# A helical minibinder against a DUF192 protein

The target was a DUF192 domain-containing protein from Bacteriovoracales. Its site combined a hydrophobic helix, aromatic-rich loops and a strand.

Target sequence: MKLKKQSGELIAEKIKIADSFFARLIGLMFKGPLVEFDSLLIKKCNSIHTFFMKYPIDVVFMNKNFKVVRVYRNIKPWRMTRIVFGATQVIEFEAGKLKGDLKVGEELELCIN

Starting binder, 63 residues: DDEYIKLSPKQLVIALSRGIIAILKEIEKEGGKPSPKAQKTLTAFIEALIKAIKEYKKELAQQ

A model of the two together, with the target as the first chain:
């Protein structure tokens, strides 16, 4: 499962999905960076916390159609975002792994193979 | 940099308490016996809450 810009540029190449209560709550808590996956997609989410995180993260809030609503970079552990109106999901990366200049309003494409 | 919130001790007490309540509700829905993952998460939130309460008490004492 991949996430791309309209240009074809890869945003995420190997996405882990968090859709159960504890998967969404825990996210990347207590762990080092993901090894098999480059990102975590948290469904049904319009605000995140970094409680118990071991490293900072980059996050992209999106609506149901993967339109970018907000981008936060380098969120340190023990922080919380406000409610991001319009967002229904968020994708998280180890800080620095979200490459490129991703803009609010940009429509991304989810590719399932 | 100021796009996200560094929580005050009071705000952290509230956020952790809400998280604990949500965790307990989910455990109840799952039959009342927490999985190891749920138990670890709940314990971590409770320990952090106790620490946050101590910090909040210090803050109040300085006002």
């Amino acid at each position: 499962m991949k996430l791309k810009k309209q240009s074809g540029e890869l945003i995420a190449e190997k996405i882990k999905i968090a859709d159960s209560f504890f998967a969404r709550l825990i996210g990347l808590m207590f762990k080092g960076p993901l090894v098999e996956f480059d990102s975590l997609l948290i469904k049904k989410c319009n605000s995140i916390h970094t409680f118990f995180m071991k490293y900072p993260i980059d996050v992209v809030f999106m609506n149901k159609n993967f339109k970018v609503v907000r981008v936060y970079r380098n969120i340190k552990p023990w922080r919380m975002t406000r409610i991001v109106f319009g967002a229904t999901q968020v994708i998280e990366f180890e800080a620095g792994k979200l490459k490129g200049d991703l803009k609010v309003g940009e429509e991304l494409e989810l590719c399932i193979n | 940099d100021d796009e996200y919130i560094k929580l005050s001790p009071k705000q952290l007490v509230i956020a952790l308490s809400r998280g604990i309540i949500a965790i307990l509700k989910e455990i109840e829905k799952e039959g009342g016996k927490p999985s190891p993952k749920a138990q670890k998460t709940l314990t971590a939130f409770i320990e952090a809450l106790i620490k946050a309460i101590k910090e909040y008490k210090k803050e109040l004492a300085q006002q």

The binder's N-terminal loop ran along target residues Arg79 to Arg82, while two binder helices covered target Phe21, Phe22, Phe30, Phe51 and Phe52. All structures and outcomes here were computed, and none was measured. Mutations are always in the binder.

## The N-terminal loop and the target helix

The first design carried Asp1→Asn/Ile5→Phe/Glu26→Gln. Asp1 had no stable partner, Ile5 made a backbone hydrogen bond with target Met80 and touched Arg82, and Glu26 lay against target Phe21 and Phe22. It scored above the start and became the working design. Phe5 kept the old contacts and added packing against Met80, while binder Glu3 gained a salt bridge to target Arg70 and a backbone bond to Arg82. Either the larger ring or a neutral Gln26 beside the aromatics may have helped.

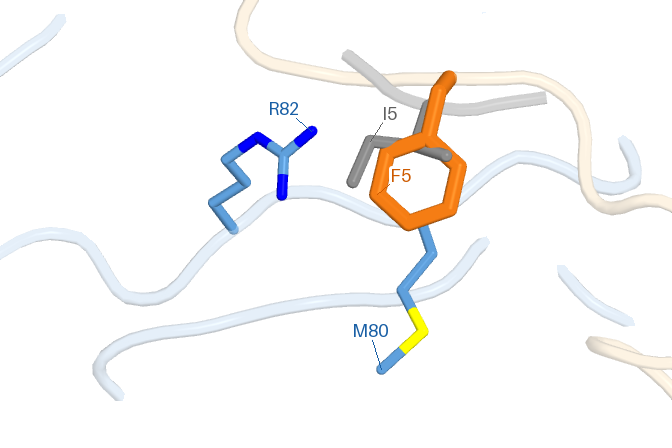
Ile5→Phe beside target Met80 and Arg82, with the old side chain gray, the new one orange and target residues blue. Only one of the repeated predictions is pictured each time, with dashes for its possible hydrogen bonds; the text goes by what most predictions agree on, which may be fewer bonds.

Phe5→Tyr/Thr41→Val changed that ring and a threonine that grazed target Leu25, Ile26, Met29 and Phe30. Predicted binding was about the same, and neither mutation was kept. Tyr5 reproduced the phenylalanine's contacts, suggesting that the hydroxyl added little. Val41 settled against target Phe22, Leu25 and Ile26 without evident benefit.

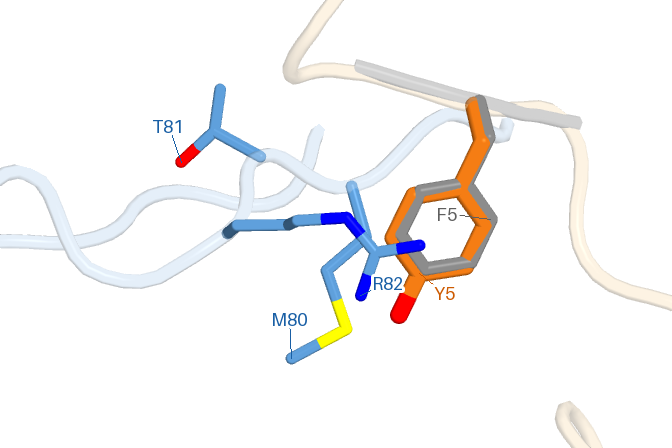
Phe5→Tyr with target Met80, Thr81 and Arg82.

Glu3→Asp/Gln26→Ile shortened the acid that met target Arg70, Tyr72 and Arg82, and replaced the amide beside target Phe21 and Phe22. This was expected to be a weaker binder. Both new residues kept those partners, and Asp3 even added a hydrogen bond to Tyr72. Binder Ile23 lost target Phe22, but the contacts gave no clear explanation.

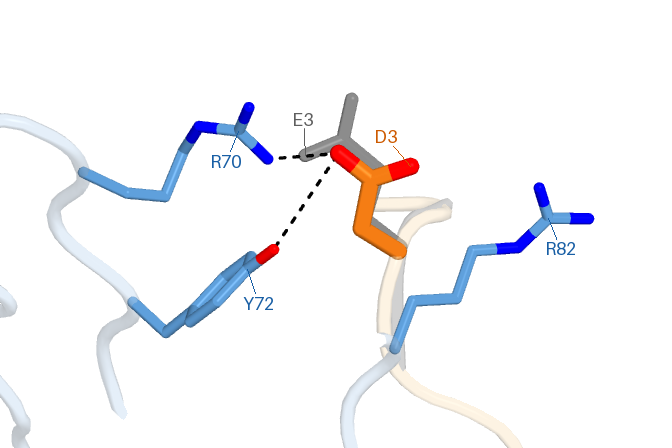
Glu3→Asp among target Arg70, Tyr72 and Arg82.

## Around target Phe51 and Phe52

Leu12→Phe/Ala44→Gly altered a leucine resting on target Phe51 and Trp78 and an alanine against target Phe30 and Phe52. It scored far below the working design. Phe12 retained its partners, but Gly44 only brushed Phe52, and binder Ala15 lost Phe51. Glycine may have cost both packing and helix stability, or the new ring may have crowded its neighbors.

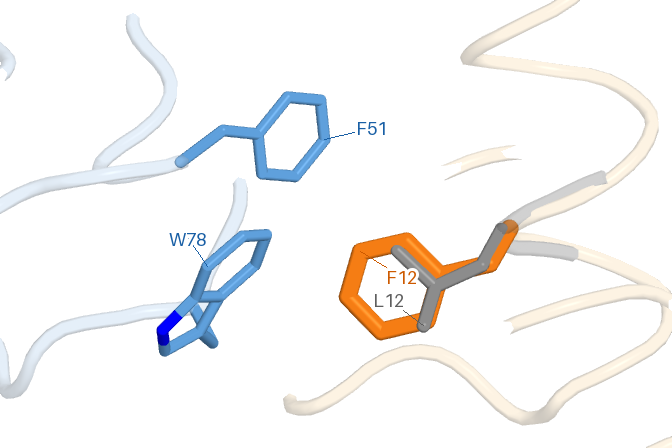
Leu12→Phe beside target Phe51 and Trp78.

In Leu16→Phe/Phe45→Val, the original residues touched target Phe51 and Phe52, respectively. The prediction was for a weaker binder. Those contacts survived, but binder Phe5, Leu7 and Leu12 lost packing against target Met80, Arg79 and Trp78. Redistributing bulk between the helices may have shifted how the binder sat.

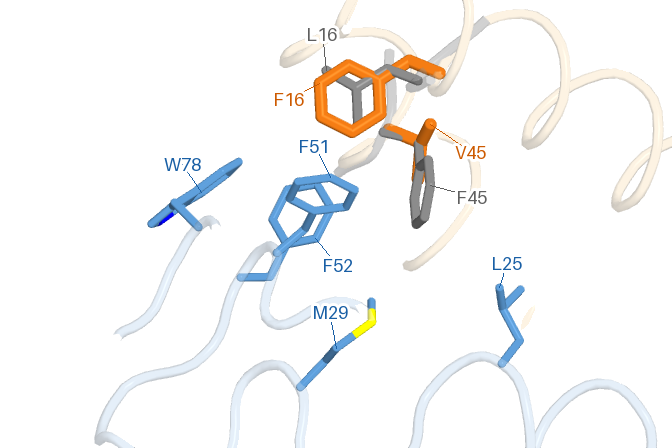
Leu16→Phe/Phe45→Val with target Leu25, Met29, Phe51, Phe52 and Trp78.

Glu3→Ile/Leu12→Pro replaced the acid paired with target Arg70 and the leucine on target Phe51 and Trp78. The design scored far below the working one and could not be placed reliably on the target. Proline lacks the backbone NH that helices use for hydrogen bonding, making it a plausible cause, though its effect was not isolated.

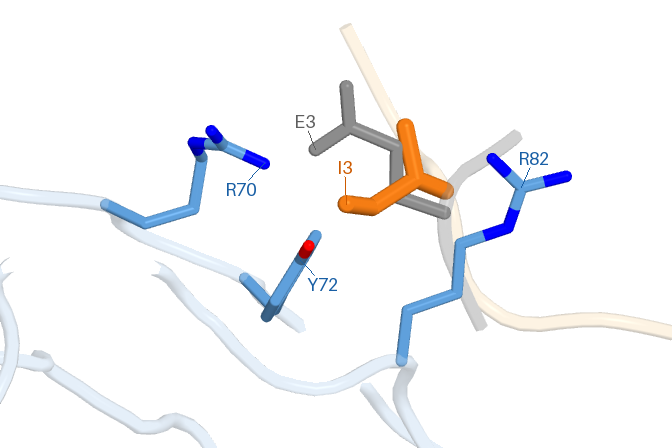
Glu3→Ile near target Arg70, Tyr72 and Arg82.

## Along the target's Met80 loop

Next came Leu7→Met/Ile27→Phe/Ala38→Val. Leu7 touched target Phe51, Arg79 and Met80, while Ala38 sat against target Phe22, which Ile27 scarcely reached. A much weaker binder was expected. Met7 lost Arg79, Phe27 found no lasting partner, and binder Phe5 lost its packing against Met80. Val38 still met Phe22, but the added bulk in the helices may have fitted poorly.

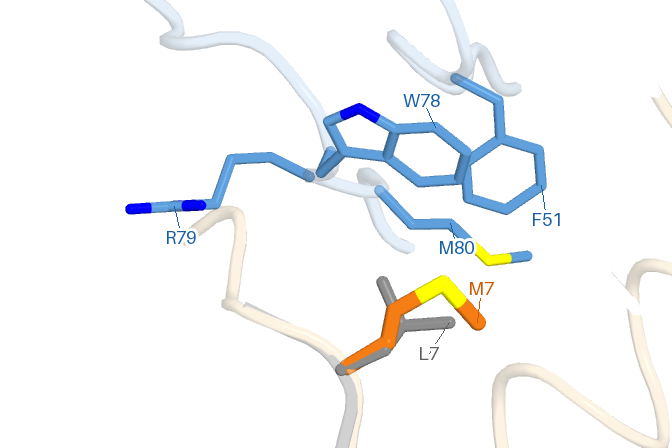
Leu7→Met with target Phe51, Trp78, Arg79 and Met80.

Tyr4→Asn/Lys6→Trp/Ala48→Phe changed a tyrosine nestled among target Tyr72, Ile75, Arg79 and Thr81, a lysine along Arg79, and an alanine on target Phe52. It scored far below the working design, and its binding position was uncertain. Losing the tyrosine's broad surface or introducing large rings elsewhere could have been responsible.

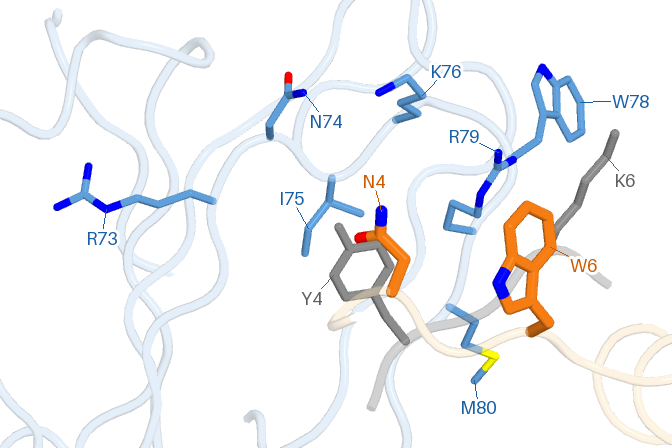
Tyr4→Asn/Lys6→Trp near target Asn74, Ile75, Trp78 and Arg79.

Glu3→Thr/Tyr4→Phe/Ala44→Leu involved the same tyrosine, the acid bridging to target Arg70, and the alanine facing target Phe30 and Phe52. This too was expected to bind much more weakly, and no dependable arrangement emerged. Position 44 may suit only a methyl group, since the glycine design also fared badly, but the missing tyrosine hydroxyl or Thr3 could have mattered too.

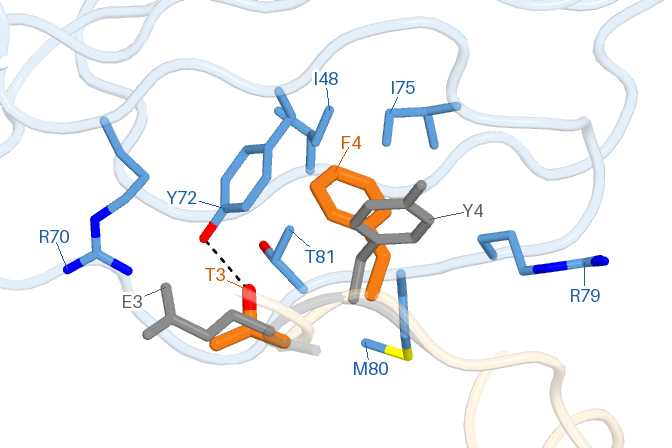
Glu3→Thr/Tyr4→Phe with target Arg70, Tyr72, Ile75 and Thr81.

Glu3→Ala/Leu7→Pro again replaced the acid at target Arg70, along with the leucine spanning target Phe51, Arg79 and Met80. It scored above the working design, and both mutations were carried forward. Ala3 only skimmed target Tyr72 and Arg82, and Pro7 retained just Met80, but binder Ala15 now reached Met80 and binder Ala22 met target Phe21. Proline may have held the loop in a suitable shape, and the salt bridge appeared dispensable here.

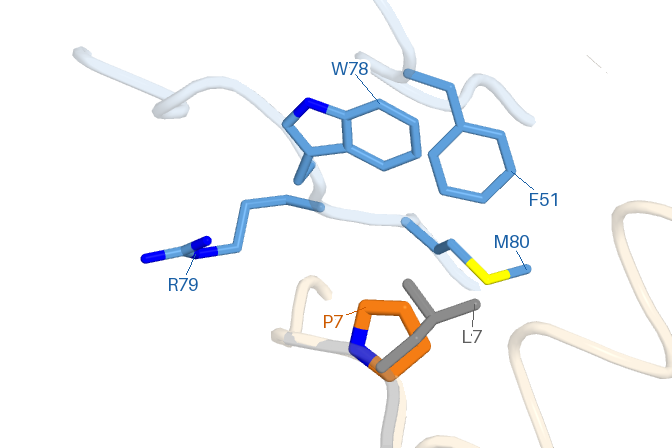
Leu7→Pro beside target Phe51, Trp78, Arg79 and Met80.

Phe5→Ile/Pro7→Leu restored the starting residues at two positions touching target Met80. The result scored far below the new working design. Leu7 recovered its former partners, but Ile5 kept only its backbone bond, and binder Ala15 lost Met80. This suggested that the ring, the proline or both supported close packing around that methionine.

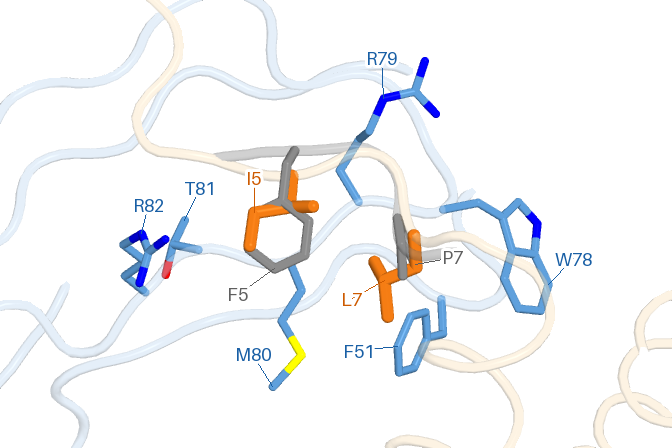
Phe5→Ile/Pro7→Leu with target Phe51, Arg79, Met80 and Arg82.

## The helices against the target's phenylalanines

Gln26→Val/Phe45→Leu changed the amide beside target Phe21 and Phe22 and the ring on target Phe52. Predicted binding was much weaker. Both replacements kept those neighbors, but binder Leu16 lost target Phe51. Valine's modest helix propensity or the loss of aromatic packing at position 45 might explain the drop.

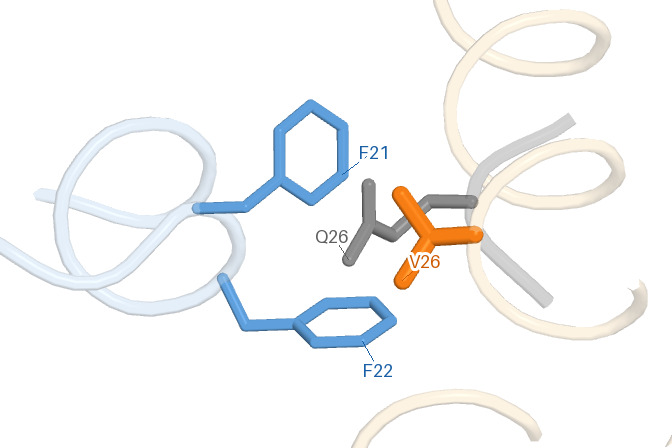
Gln26→Val against target Phe21 and Phe22.

With Ala15→Ile/Phe45→His, the same ring was exchanged alongside an alanine touching target Phe51 and Met80. The pair scored below the working design. Each position held its partners, yet binder Leu16 again lost Phe51. Isoleucine may have pushed the surfaces apart, or histidine may have been too polar for this patch.

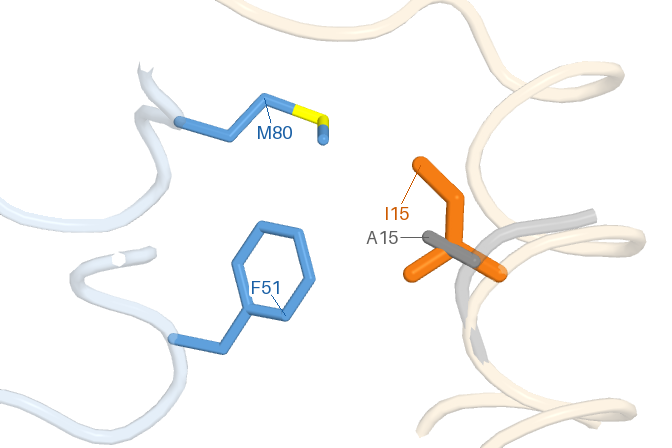
Ala15→Ile beside target Phe51 and Met80.

Lys40→Phe/Ile50→Lys replaced a lysine lying on target Phe30 and an isoleucine with no consistent target contact. It scored about level with the working design and was not adopted. Phe40 still met Phe30, and Lys50 stayed off the interface. The original lysine's aliphatic stem may already have supplied enough packing.

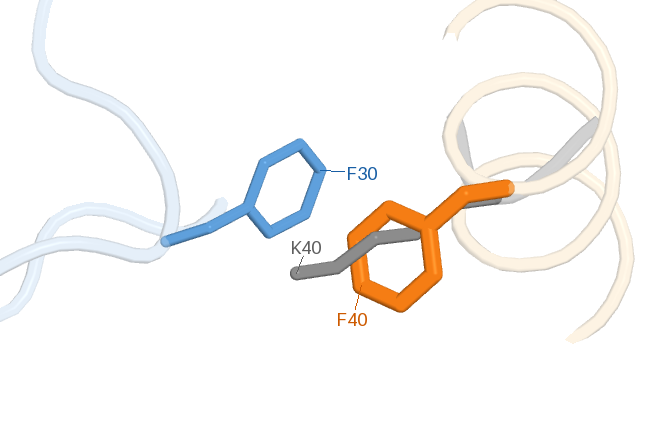
Lys40→Phe next to target Phe30.

## The N-terminal loop and the target strand

Ala3→Gly/Pro7→Val altered the alanine lightly touching target Tyr72 and Arg82 and the proline on target Met80. It was expected to be a much weaker binder. Gly3 nevertheless formed a backbone bond to Arg82, and Val7 added target Phe51. The contacts did not explain the outcome, though a more flexible loop might.

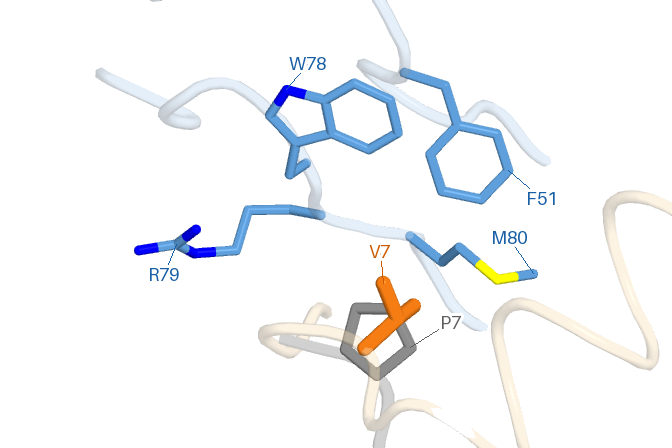
Pro7→Val with target Phe51, Trp78, Arg79 and Met80.

Tyr4→Leu/Ala15→Leu/Lys37→Gln replaced the tyrosine among target Tyr72, Ile75, Arg79 and Thr81, the alanine at target Phe51 and Met80, and a lysine on target Ile26. This scored far below the working design. Gln37 kept Ile26, but Leu4 reached only Ile75, and binder Leu15 and Leu16 both lacked contact with Phe51. Leucine may have covered too little at position 4 and occupied too much room at 15.

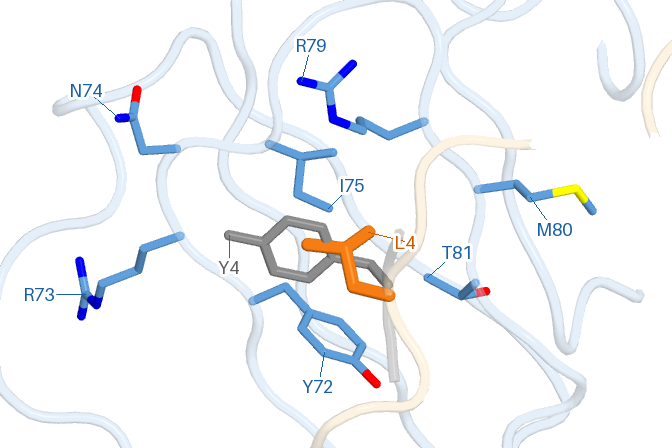
Tyr4→Leu among target Tyr72, Ile75, Arg79 and Thr81.

Tyr4→Arg/Phe5→Asp/Pro7→Val changed that tyrosine and both loop residues resting on target Met80. A weaker binder was predicted. Arg4 retained target Tyr72 and Thr81, Val7 met Arg79 and Met80, and Asp5 lost the backbone bond and merely grazed Arg79. Reduced hydrophobic packing probably contributed, although the contacts did not show why the penalty was milder than for gentler loop changes.

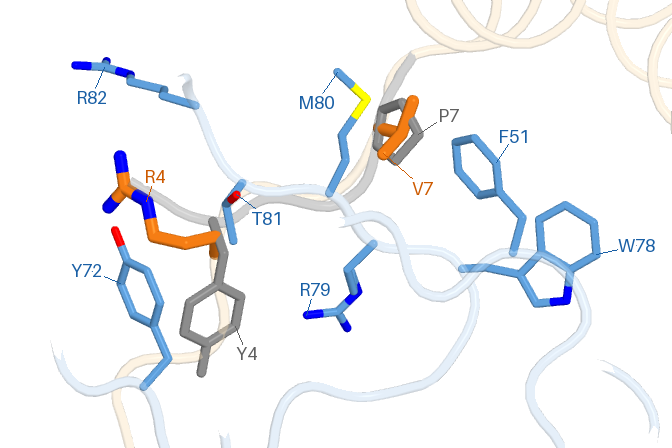
Tyr4→Arg/Pro7→Val near target Tyr72, Arg79, Met80 and Thr81.

## The second helix at target Phe30 and Phe52

Lys40→Leu/Phe45→Pro replaced residues touching target Phe30 and Phe52, respectively. The design scored far below the working one. Leu40 had no persistent partner, while Pro45 remained against Phe52. A proline within the helix may have distorted it, besides removing the aromatic surface.

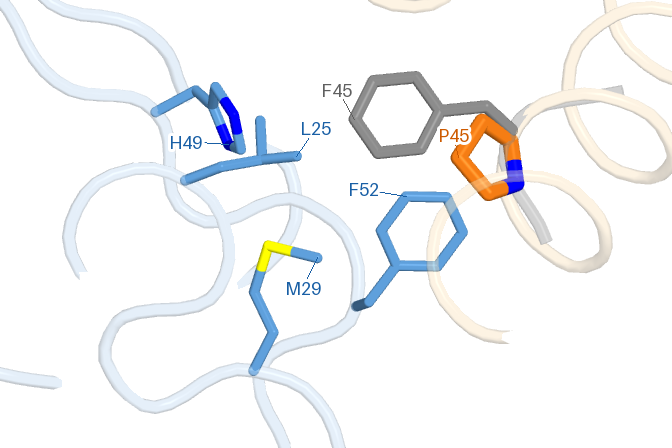
Phe45→Pro with target Leu25, Met29, His49 and Phe52.

## The interface as a whole

The best design carried Asp1→Asn/Glu3→Ala/Ile5→Phe/Leu7→Pro/Glu26→Gln. It was expected to be a much stronger binder than the start, and its interface was predicted with confidence.

Final sequence: NDAYFKPSPKQLVIALSRGIIAILKQIEKEGGKPSPKAQKTLTAFIEALIKAIKEYKKELAQQ

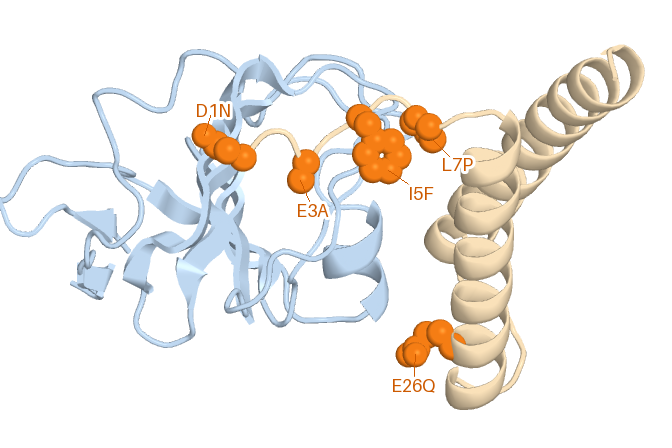
The final complex, with the target pale blue, the binder pale orange and side chains that differ from the start as orange spheres.

In the binder's loop, the predictions favored tyrosine at 4 against target Tyr72, Ile75, Arg79 and Thr81, phenylalanine or tyrosine at 5 with a backbone bond to target Met80, and proline at 7 together with alanine at 3.

On the binder's helices, they favored keeping Leu12, Ala15 and Leu16 around target Phe51, and Phe45 with the small Ala44 and Ala48 around target Phe52. Binder Ala22, Ile23, Ala38 and a neutral Gln26 covered the target's Phe21 and Phe22 patch, while position 40 accepted lysine or phenylalanine.

Because mutations always came in groups, these individual preferences remained inferences. Taken together, the predictions argued against proline or glycine in the contacting helices, enlarging their interface alanines, loosening the loop, or removing the rings at 4, 5 and 45. They appeared to favor a close hydrophobic fit over additional polar bonds.